Side Chains at a Modelled Nanobody Interface

The target is the Secretion system C-terminal sorting domain-containing protein from Cecembia lonarensis, and the binder is a nanobody.

Target sequence: MVYQDGSNLLSSIVAIKVLERPEPIITLGYVLKENQNSHLNSVQLDVNFKHLKTPVQQVAFYVNDVFLGSSNSFPFTYIWDYVLPGSYRVKAIATDDFGGELVSDYIMVEIDQPNATQEEQGPLLINYSIGPNPTLDYLNLLFDSLESGWDIEVDIIGMSGDQAESYRTIMIGNEVTLDLGHLRPGSYLIYLKGSQKQFPVKRFVKR

Starting binder sequence: DVQLVESGGGLVQPGGSLRLSCAASESISSSDIMAWYRQGPGEQRELVAVIFSGGALEYADSVKGRFTISRDNAKNMVYLLMSNLRPEDTAVYYCNRRGDNPWGQGTQVTVSS

The predicted pose of the binder on its target:
Amino acid sequence: MVYQDGSNLLSSIVAIKVLERPEPIITLGYVLKENQNSHLNSVQLDVNFKHLKTPVQQVAFYVNDVFLGSSNSFPFTYIWDYVLPGSYRVKAIATDDFGGELVSDYIMVEIDQPNATQEEQGPLLINYSIGPNPTLDYLNLLFDSLESGWDIEVDIIGMSGDQAESYRTIMIGNEVTLDLGHLRPGSYLIYLKGSQKQFPVKRFVKR
Amino acid sequence: DVQLVESGGGLVQPGGSLRLSCAASESISSSDIMAWYRQGPGEQRELVAVIFSGGALEYADSVKGRFTISRDNAKNMVYLLMSNLRPEDTAVYYCNRRGDNPWGQGTQVTVSS
Repeated sequence: MVYQDGSNLLSSIVAIKVLERPEPIITLGYVLKENQNSHLNSVQLDVNFKHLKTPVQQVAFYVNDVFLGSSNSFPFTYIWDYVLPGSYRVKAIATDDFGGELVSDYIMVEIDQPNATQEEQGPLLINYSIGPNPTLDYLNLLFDSLESGWDIEVDIIGMSGDQAESYRTIMIGNEVTLDLGHLRPGSYLIYLKGSQKQFPVKRFVKR
Repeated sequence: DVQLVESGGGLVQPGGSLRLSCAASESISSSDIMAWYRQGPGEQRELVAVIFSGGALEYADSVKGRFTISRDNAKNMVYLLMSNLRPEDTAVYYCNRRGDNPWGQGTQVTVSS
């Protein structure tokens, strides 16, 4: 028979591995979620455990050392809704039925506010230009920022109500070219949406 | 196709208010483009207000500051709150999804002293 520390045998230890009993660890992580019911982010808080000695009964979450909320069942996930832009220190405390506590390291949760004056007006507004207008088959969108690889949602609606469509496209460099050859002649509005980005509505004429 | 039924129109004095309702026969997605159009006597149908798929709102210049479009997806309803109504707002008002659904019968709004 082998004890964990291996030394309880009075005379010798035969083929004994001393198993290390490391202290329990709780690791806190997060994932940002877009809240469809508000302009603010949601943060999913997740925990992982290593080397538990007793079952966890509750995990309590703290933001800037203020109690946020708790989860009482596996996997002990907590959804933190309506998070304003800013920098937050978050920790988790797991408890068992015997008053034992396991405290995580702090993590920093960063919610982007690229321009503080836009916080009350929603996501970052990114200007762009369109051309040609009037257009025949193709409309080019040229953005002020230099970003590539975004999925951009495009909404187009006719001013007289005869056509509307919504689809996704990918920005290459700082521009997108839209194939509008299928649209009937008329006046249209175009609205663009990217993740945490807002764009001005534009008007164009299709010939 | 989603069936859309407009209601809430009527006769109102200048400066008055009305709320138009649009009931959908099936669920409205938050990604659907929802819009109100109107057609006055002898005129072409024109866009009044729109909710884009991302939730952004846009209004015709003639109604900005007076009209508000909203939706309640749990009830499959779209609304147009009209205030400070003027005689030139007299029209049949139509609700539409994505701009190319079949048009309903609309609801008549008449602004007259």

Everything here is computed, not measured: both the structures and the binding changes come from a model that judges predicted interfaces.

The first step makes one replacement, Ile33 to Gln, in the binder's first CDR loop, counting residues straight along the chain. The new design is expected to be a weaker binder than the start, so the start remains the best design so far. Ile33 rests against the target's Asp155. With Gln33 the model no longer settles on a placement for this side chain, so there are no new contacts to read. A plausible reason is that this spot suits a nonpolar side chain better than a polar one.

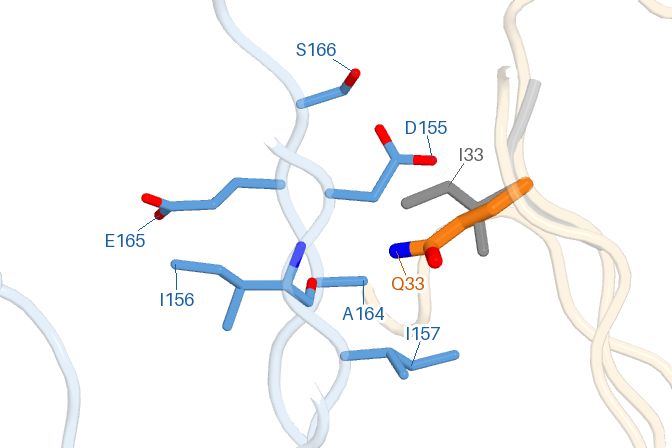
Ile33 to Gln, with the old side chain gray, the new one orange and the target's residues blue, among them Asp155, Ile157 and Ala164. Here and below, any dashes link polar atoms that lie close in one sampled model; some don't hold up in repeat predictions, and the text doesn't count them.

The second step combines Ser53 to Thr, in the second CDR loop, with Asp100 to Asn, in the third. The pair is more likely to bind, by the model, and becomes the best design so far. Ser53 already hydrogen-bonds to the target's Asp155 through both backbone and side chain. Thr53 keeps those bonds, adds one to the target's Lys193, and lies against Asp155 as well. Asp100 only grazes the target's Asp162, and Asn100 has no lasting contact. Removing one of two neighboring negative charges may help, but the binder also shifts its pose, and the two replacements are not separated.

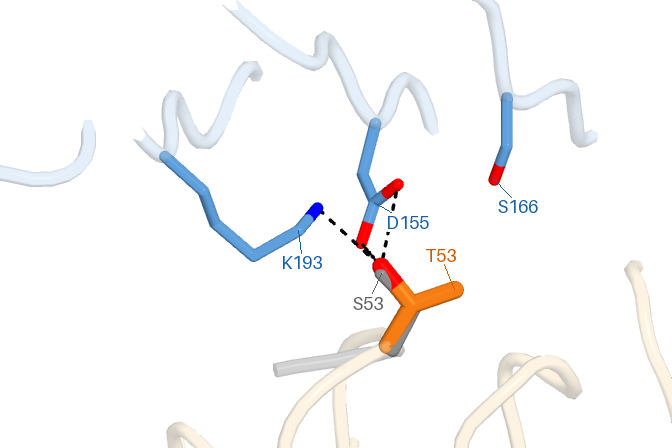
Ser53 to Thr, near the target's Asp155 and Lys193.

Next comes Arg98 to Leu, in the third CDR loop. Predicted affinity is lower, and the best design so far stays as it was. Arg98 holds the target's Ala164 by a bond between the two backbones. Leu98 gives that up and instead nestles against the target's Ile157 and Ala164, while the binder's Ile33 also gains contact with Ile157. The pose shifts too. On paper this trades one hydrogen bond for more nonpolar contact, and the contacts alone don't explain why the trade should cost binding.

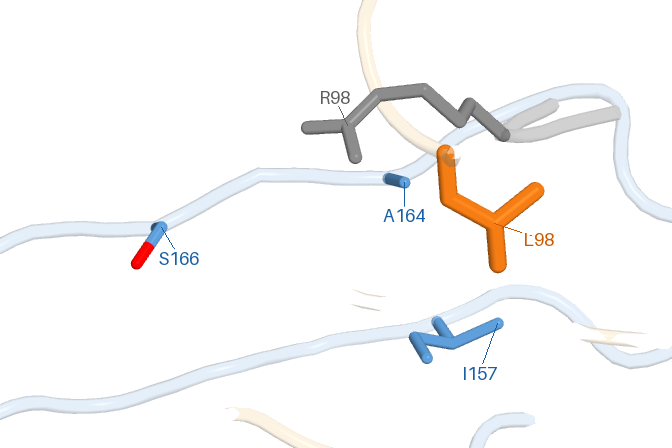
Arg98 to Leu, near the target's Ile157 and Ala164.

The fourth step pairs Ala56 to Tyr, in the second CDR loop, with Arg98 to Asn. This design is expected to be a stronger binder, and both replacements are carried forward. Ala56 touches the target's Tyr191, while Tyr56 covers both Tyr191 and Val201. Asn98 loses the backbone bond to the target's Ala164 and now only brushes it. Glu58 of the binder also lets go of the target's Leu189 as the pose shifts. A likely contributor is the large aromatic ring at 56, which offers far more surface than a methyl group, but the step doesn't show how much Asn98 adds or takes away.

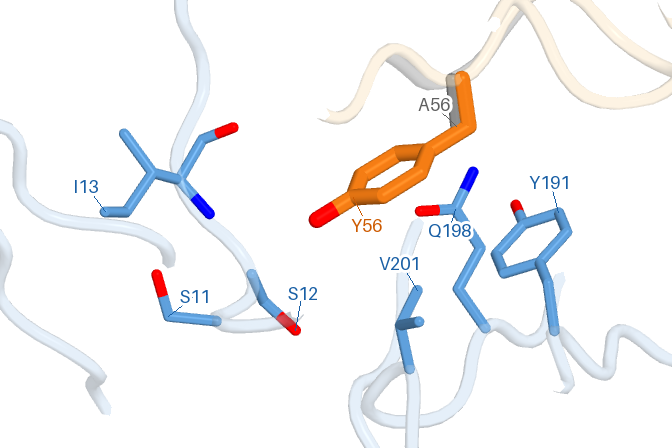
Ala56 to Tyr, near the target's Tyr191 and Val201.

Now two replacements in the second CDR loop region: Thr53 to Asp and Tyr59 to Leu. Predicted affinity decreases sharply, and neither is kept. Thr53 had been bonded to the target's Asp155 and Lys193; Tyr59 had no lasting contact. In the new design the model can't place either side chain reliably. Asp53 would bring a negative charge towards the negative Asp155, and repulsion is a reasonable suspect, although this step alone can't divide the blame.

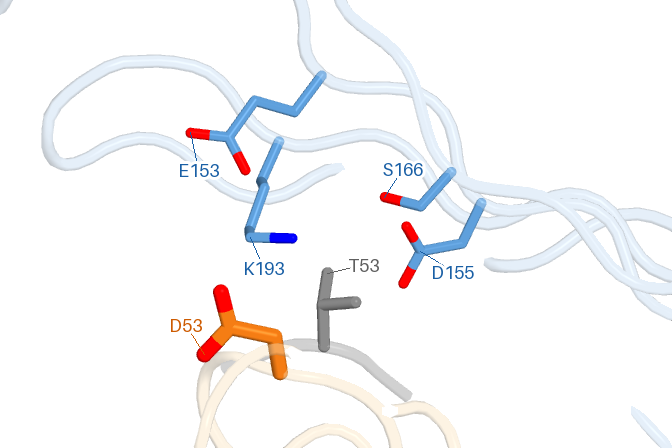
Thr53 to Asp, near the target's Asp155 and Lys193.

The sixth step tries Tyr59 to Leu by itself. It is computed to be favorable, and Leu59 joins the best design so far. Where Tyr59 found nothing steady to hold, Leu59 sits against the target's Leu84, a match of nonpolar with nonpolar that probably helps. Elsewhere, the binder's Ser17 gains contact with the target's Val66. This also sheds light on the previous step: since Leu59 does well alone, the suspicion there moves to Asp53.

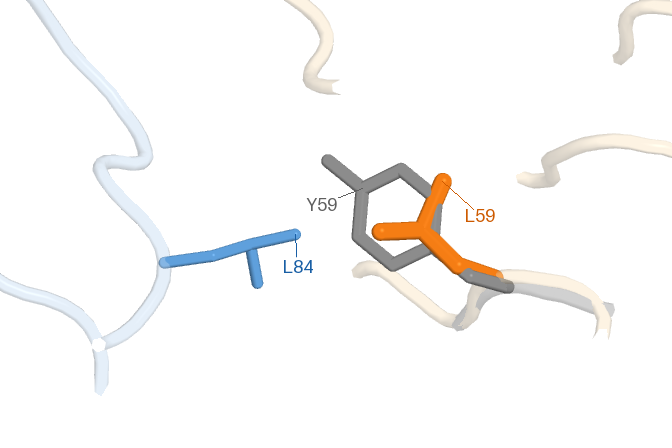
Tyr59 to Leu, near the target's Leu84.

The next pair is Leu57 to Gln, in the second CDR loop, and Asn98 to Pro, in the third. The result is much less likely to bind, by the model, and the best design so far is unchanged. Yet the contacts look richer. Leu57 touches the target's Leu40 and Tyr82; Gln57 keeps both, reaches Leu84, and its side chain bonds to the backbone of Tyr82. Pro98 meets the target's Ile157 and Gly161, where Asn98 merely brushed Ala164. Asn73 and Gly99 of the binder gain hydrogen bonds to the target's Asp81 and Gly161. The one listed loss is the bond from Thr53's backbone to the target's Lys193. These contacts don't account for so large a drop, and the two replacements can't be told apart.

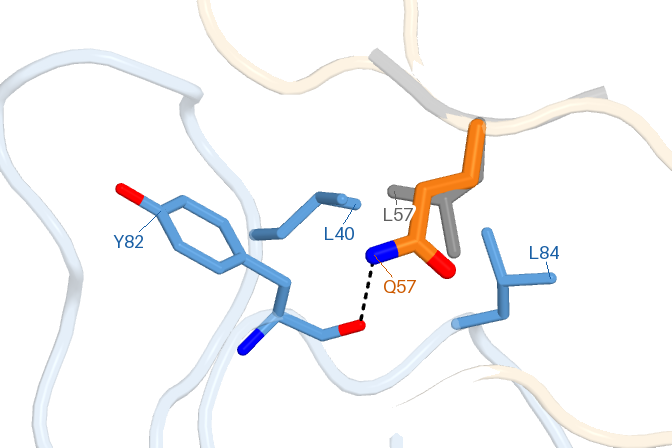
Leu57 to Gln, near the target's Leu40, Tyr82 and Leu84.

The eighth step is Leu59 to Phe. Predicted affinity is essentially level, so Leu59 stays. Both side chains rest on the target's Leu84. Phe is larger and aromatic, but it is also nonpolar, which may be what matters here.

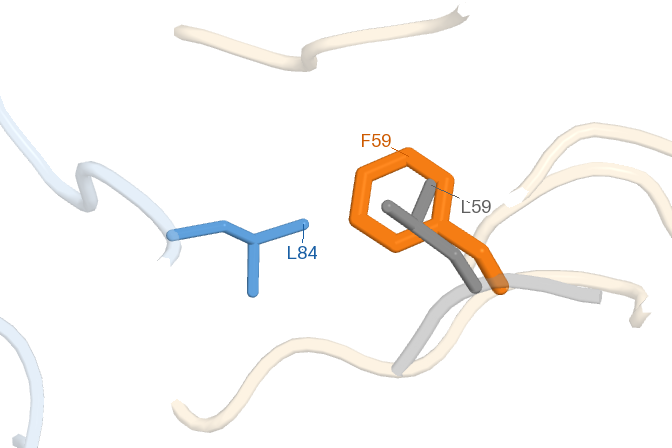
Leu59 to Phe, near the target's Leu84.

The same Leu59 to Phe returns, now with Ser30 to Glu in the first CDR loop. Predicted affinity barely moves, and neither replacement is carried forward. Phe59 again lies on the target's Leu84. Neither Ser30 nor Glu30 makes a lasting contact with the target.

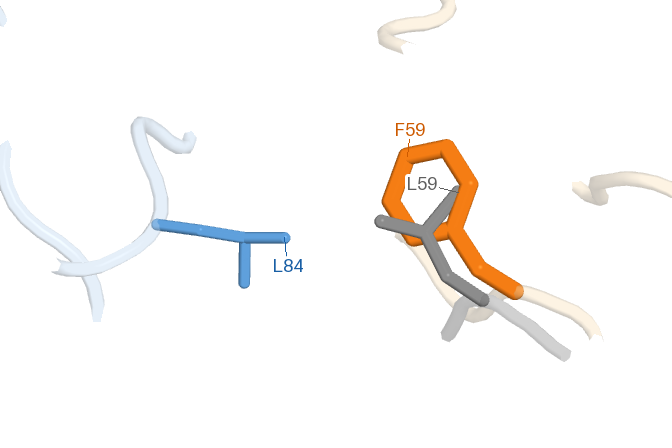
Leu59 to Phe, in the design that also carries Glu30, near the target's Leu84.

Then Ser30 to Glu stands alone. By the model it is neither a stronger nor a weaker binder, and Ser30 remains. A new charge at 30 meets no target residue, before or after, which fits the lack of effect.

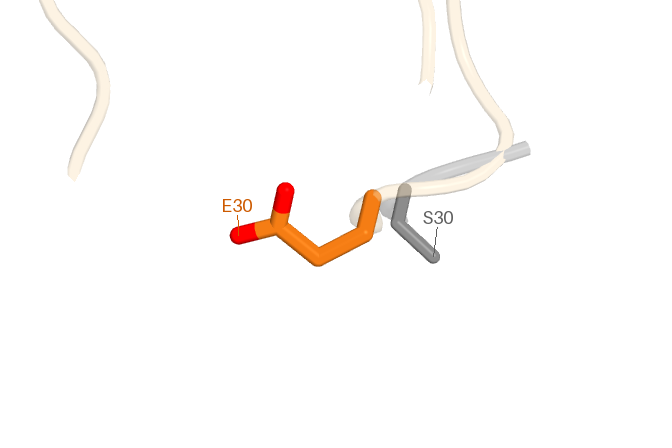
Ser30 to Glu, with no target residue close enough to be drawn.

The next step changes two side chains of the second CDR loop, Phe52 to Thr and Tyr56 to Leu. This is expected to be a far weaker binder, and the best design so far holds. Phe52 touches the target's Asp155, Ile157, Leu189 and Tyr191; Tyr56 touches His39, Tyr191 and Val201. After the change, neither side chain has a dependable predicted position. Two aromatic rings are gone together, a likely cause, though the step doesn't say which matters more.

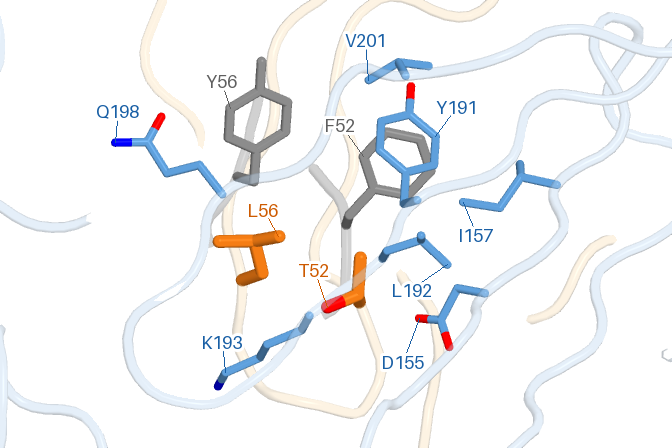
Phe52 to Thr and Tyr56 to Leu, near the target's Asp155, Ile157, Tyr191 and Val201.

Now Tyr56 to Asn comes with Gly99 to Glu, in the third CDR loop. Predicted affinity falls steeply, and both are dropped. Asn56 keeps only the target's Tyr191, losing His39 and Val201. Gly99 had skimmed Gly161, Asp162, Gln163 and Ala164; Glu99 forms a backbone-to-backbone bond with Ala164. That added bond evidently doesn't rescue the design. The smaller, polar Asn56 probably hurts, but Glu99 may share the cost.

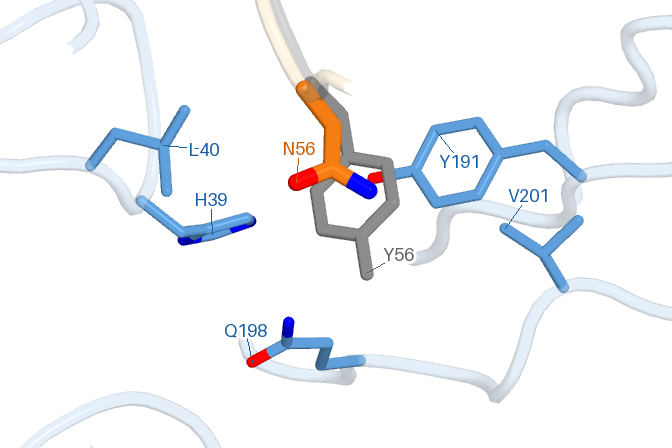
Tyr56 to Asn, near the target's His39, Tyr191 and Val201.

Gly99 to Asp follows as a single replacement. It is computed to be unfavorable, and Gly99 stays. Asp99 actually gains contact with the target's Gln163 and Ala164, while Thr53 loses its backbone bond to Lys193. One possible reason is the new negative charge in a neighborhood that includes the target's Asp162.

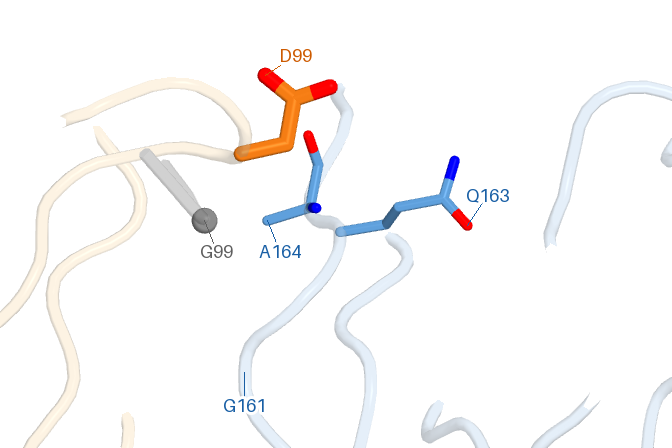
Gly99 to Asp, near the target's Gly161, Gln163 and Ala164.

The following step joins Phe52 to Pro with that same Gly99 to Asp. Predicted affinity is much lower, and the best design so far is kept. The model gives no reliable position for either new side chain. Asp99 alone costs less than this, so Pro52 probably adds to the damage; it has no aromatic ring to cover the target's Ile157, Leu189 and Tyr191.

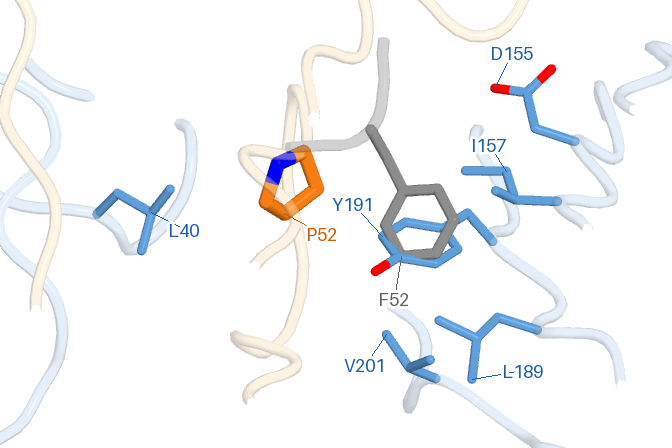
Phe52 to Pro, near the target's Asp155, Ile157, Leu189 and Tyr191.

Ile33 to Thr and Tyr56 to Thr are made together next. The design is far less likely to bind, by the model, and neither is retained. Ile33 had rested on the target's Asp155, and Tyr56 on His39, Tyr191 and Val201; the placement of both Thr side chains is uncertain. Each is smaller and more polar than the side chain it replaces, or at least less aromatic at 56, which may explain the drop without dividing it.

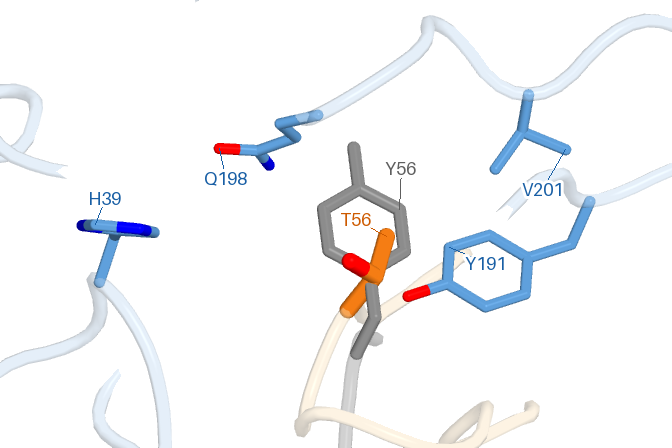
Tyr56 to Thr, near the target's His39, Tyr191 and Val201.

Phe52 to Lys and Glu58 to Tyr come next, both in the second CDR loop. Predicted affinity drops by a wide margin, and the best design so far stands. Glu58 only skims the target's Val201, so it had little contact to lose, whereas Phe52 had a great deal. Neither new side chain is placed with any certainty. A charged Lys is probably a poor substitute for an aromatic ring among nonpolar neighbors, though Tyr58 can't be cleared.

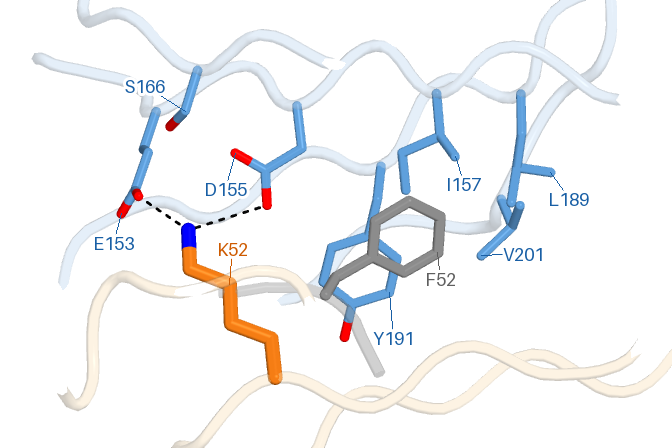
Phe52 to Lys, near the target's Asp155, Ile157, Leu189 and Tyr191.

Next are Leu57 to Arg and Gly99 to Leu. Predicted affinity is practically unchanged, and neither is carried forward. Arg57 loses the target's Leu40 and Tyr82, while Leu99 gains Ile157, Gly161, Gln163 and Ala164. The pose shifts, and two framework contacts vanish: Ser17 with the target's Val66, and Arg19 with the backbone of Leu68. Gains and losses may cancel, but the pair can't show that.

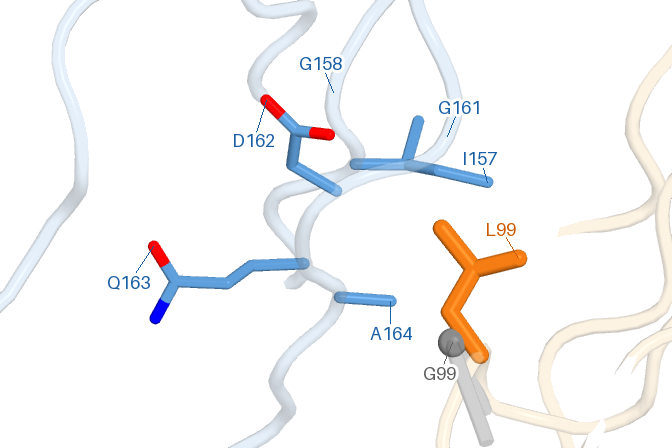
Gly99 to Leu, near the target's Ile157, Gly161, Gln163 and Ala164.

Then come Phe52 to Thr and Thr53 to Val. This is expected to be a much weaker binder, and both are rejected. Phe52 loses its ring, and Val53 can't make the side-chain hydrogen bonds that Thr53 makes to the target's Asp155 and Lys193. Either loss could matter; the model places neither new side chain dependably.

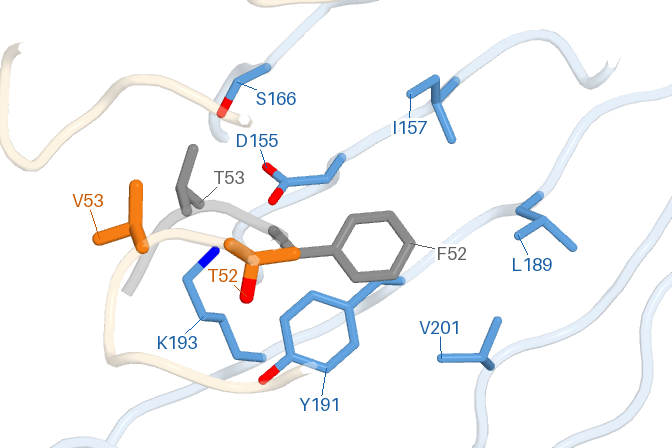
Phe52 to Thr and Thr53 to Val, near the target's Asp155, Ile157, Tyr191 and Lys193.

That leaves the design from the sixth step as the overall best, with Thr53, Tyr56, Leu59, Asn98 and Asn100. It is predicted to bind far better than the start.

Best binder sequence: DVQLVESGGGLVQPGGSLRLSCAASESISSSDIMAWYRQGPGEQRELVAVIFTGGYLELADSVKGRFTISRDNAKNMVYLLMSNLRPEDTAVYYCNRNGNNPWGQGTQVTVSS

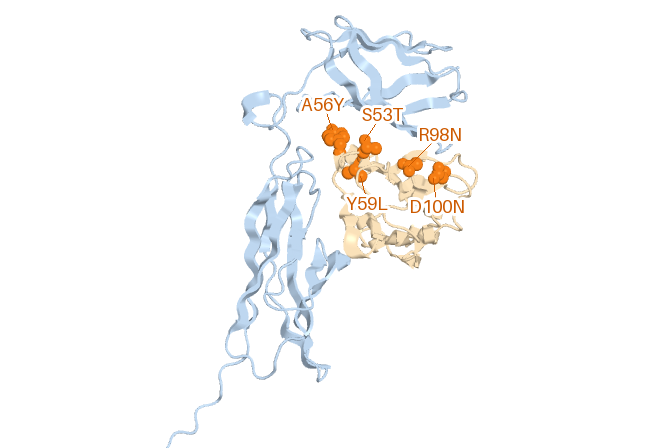
The whole final complex, with the target pale blue, the binder pale orange, and the side chains that differ from the start as orange spheres.

So what does this target want from a binder? The predictions favor a second CDR loop that does most of the work. At 52 they favor Phe, set among the target's Ile157, Leu189 and Tyr191; Thr, Pro and Lys all fare far worse, though always with a partner replacement. At 56 they favor Tyr against Tyr191 and Val201; Leu, Asn and Thr do badly, also in company. At 53 they favor a small side chain that can hydrogen-bond to Asp155 and Lys193, and they warn against Asp. At 59 a nonpolar side chain, Leu or Phe, suits Leu84.

Around that core, Ile33 looks better than Gln, and probably better than Thr. At 99, Gly is safe and a negative charge is best avoided. At 98, Leu is unfavorable and Asn is acceptable in the best design, but the contacts don't say why. Position 57 remains unsettled, and position 30 seems to matter little. The broader lesson is to match nonpolar with nonpolar, keep negative charge away from the target's acidic residues, and not to take a longer list of contacts as proof of a better binder.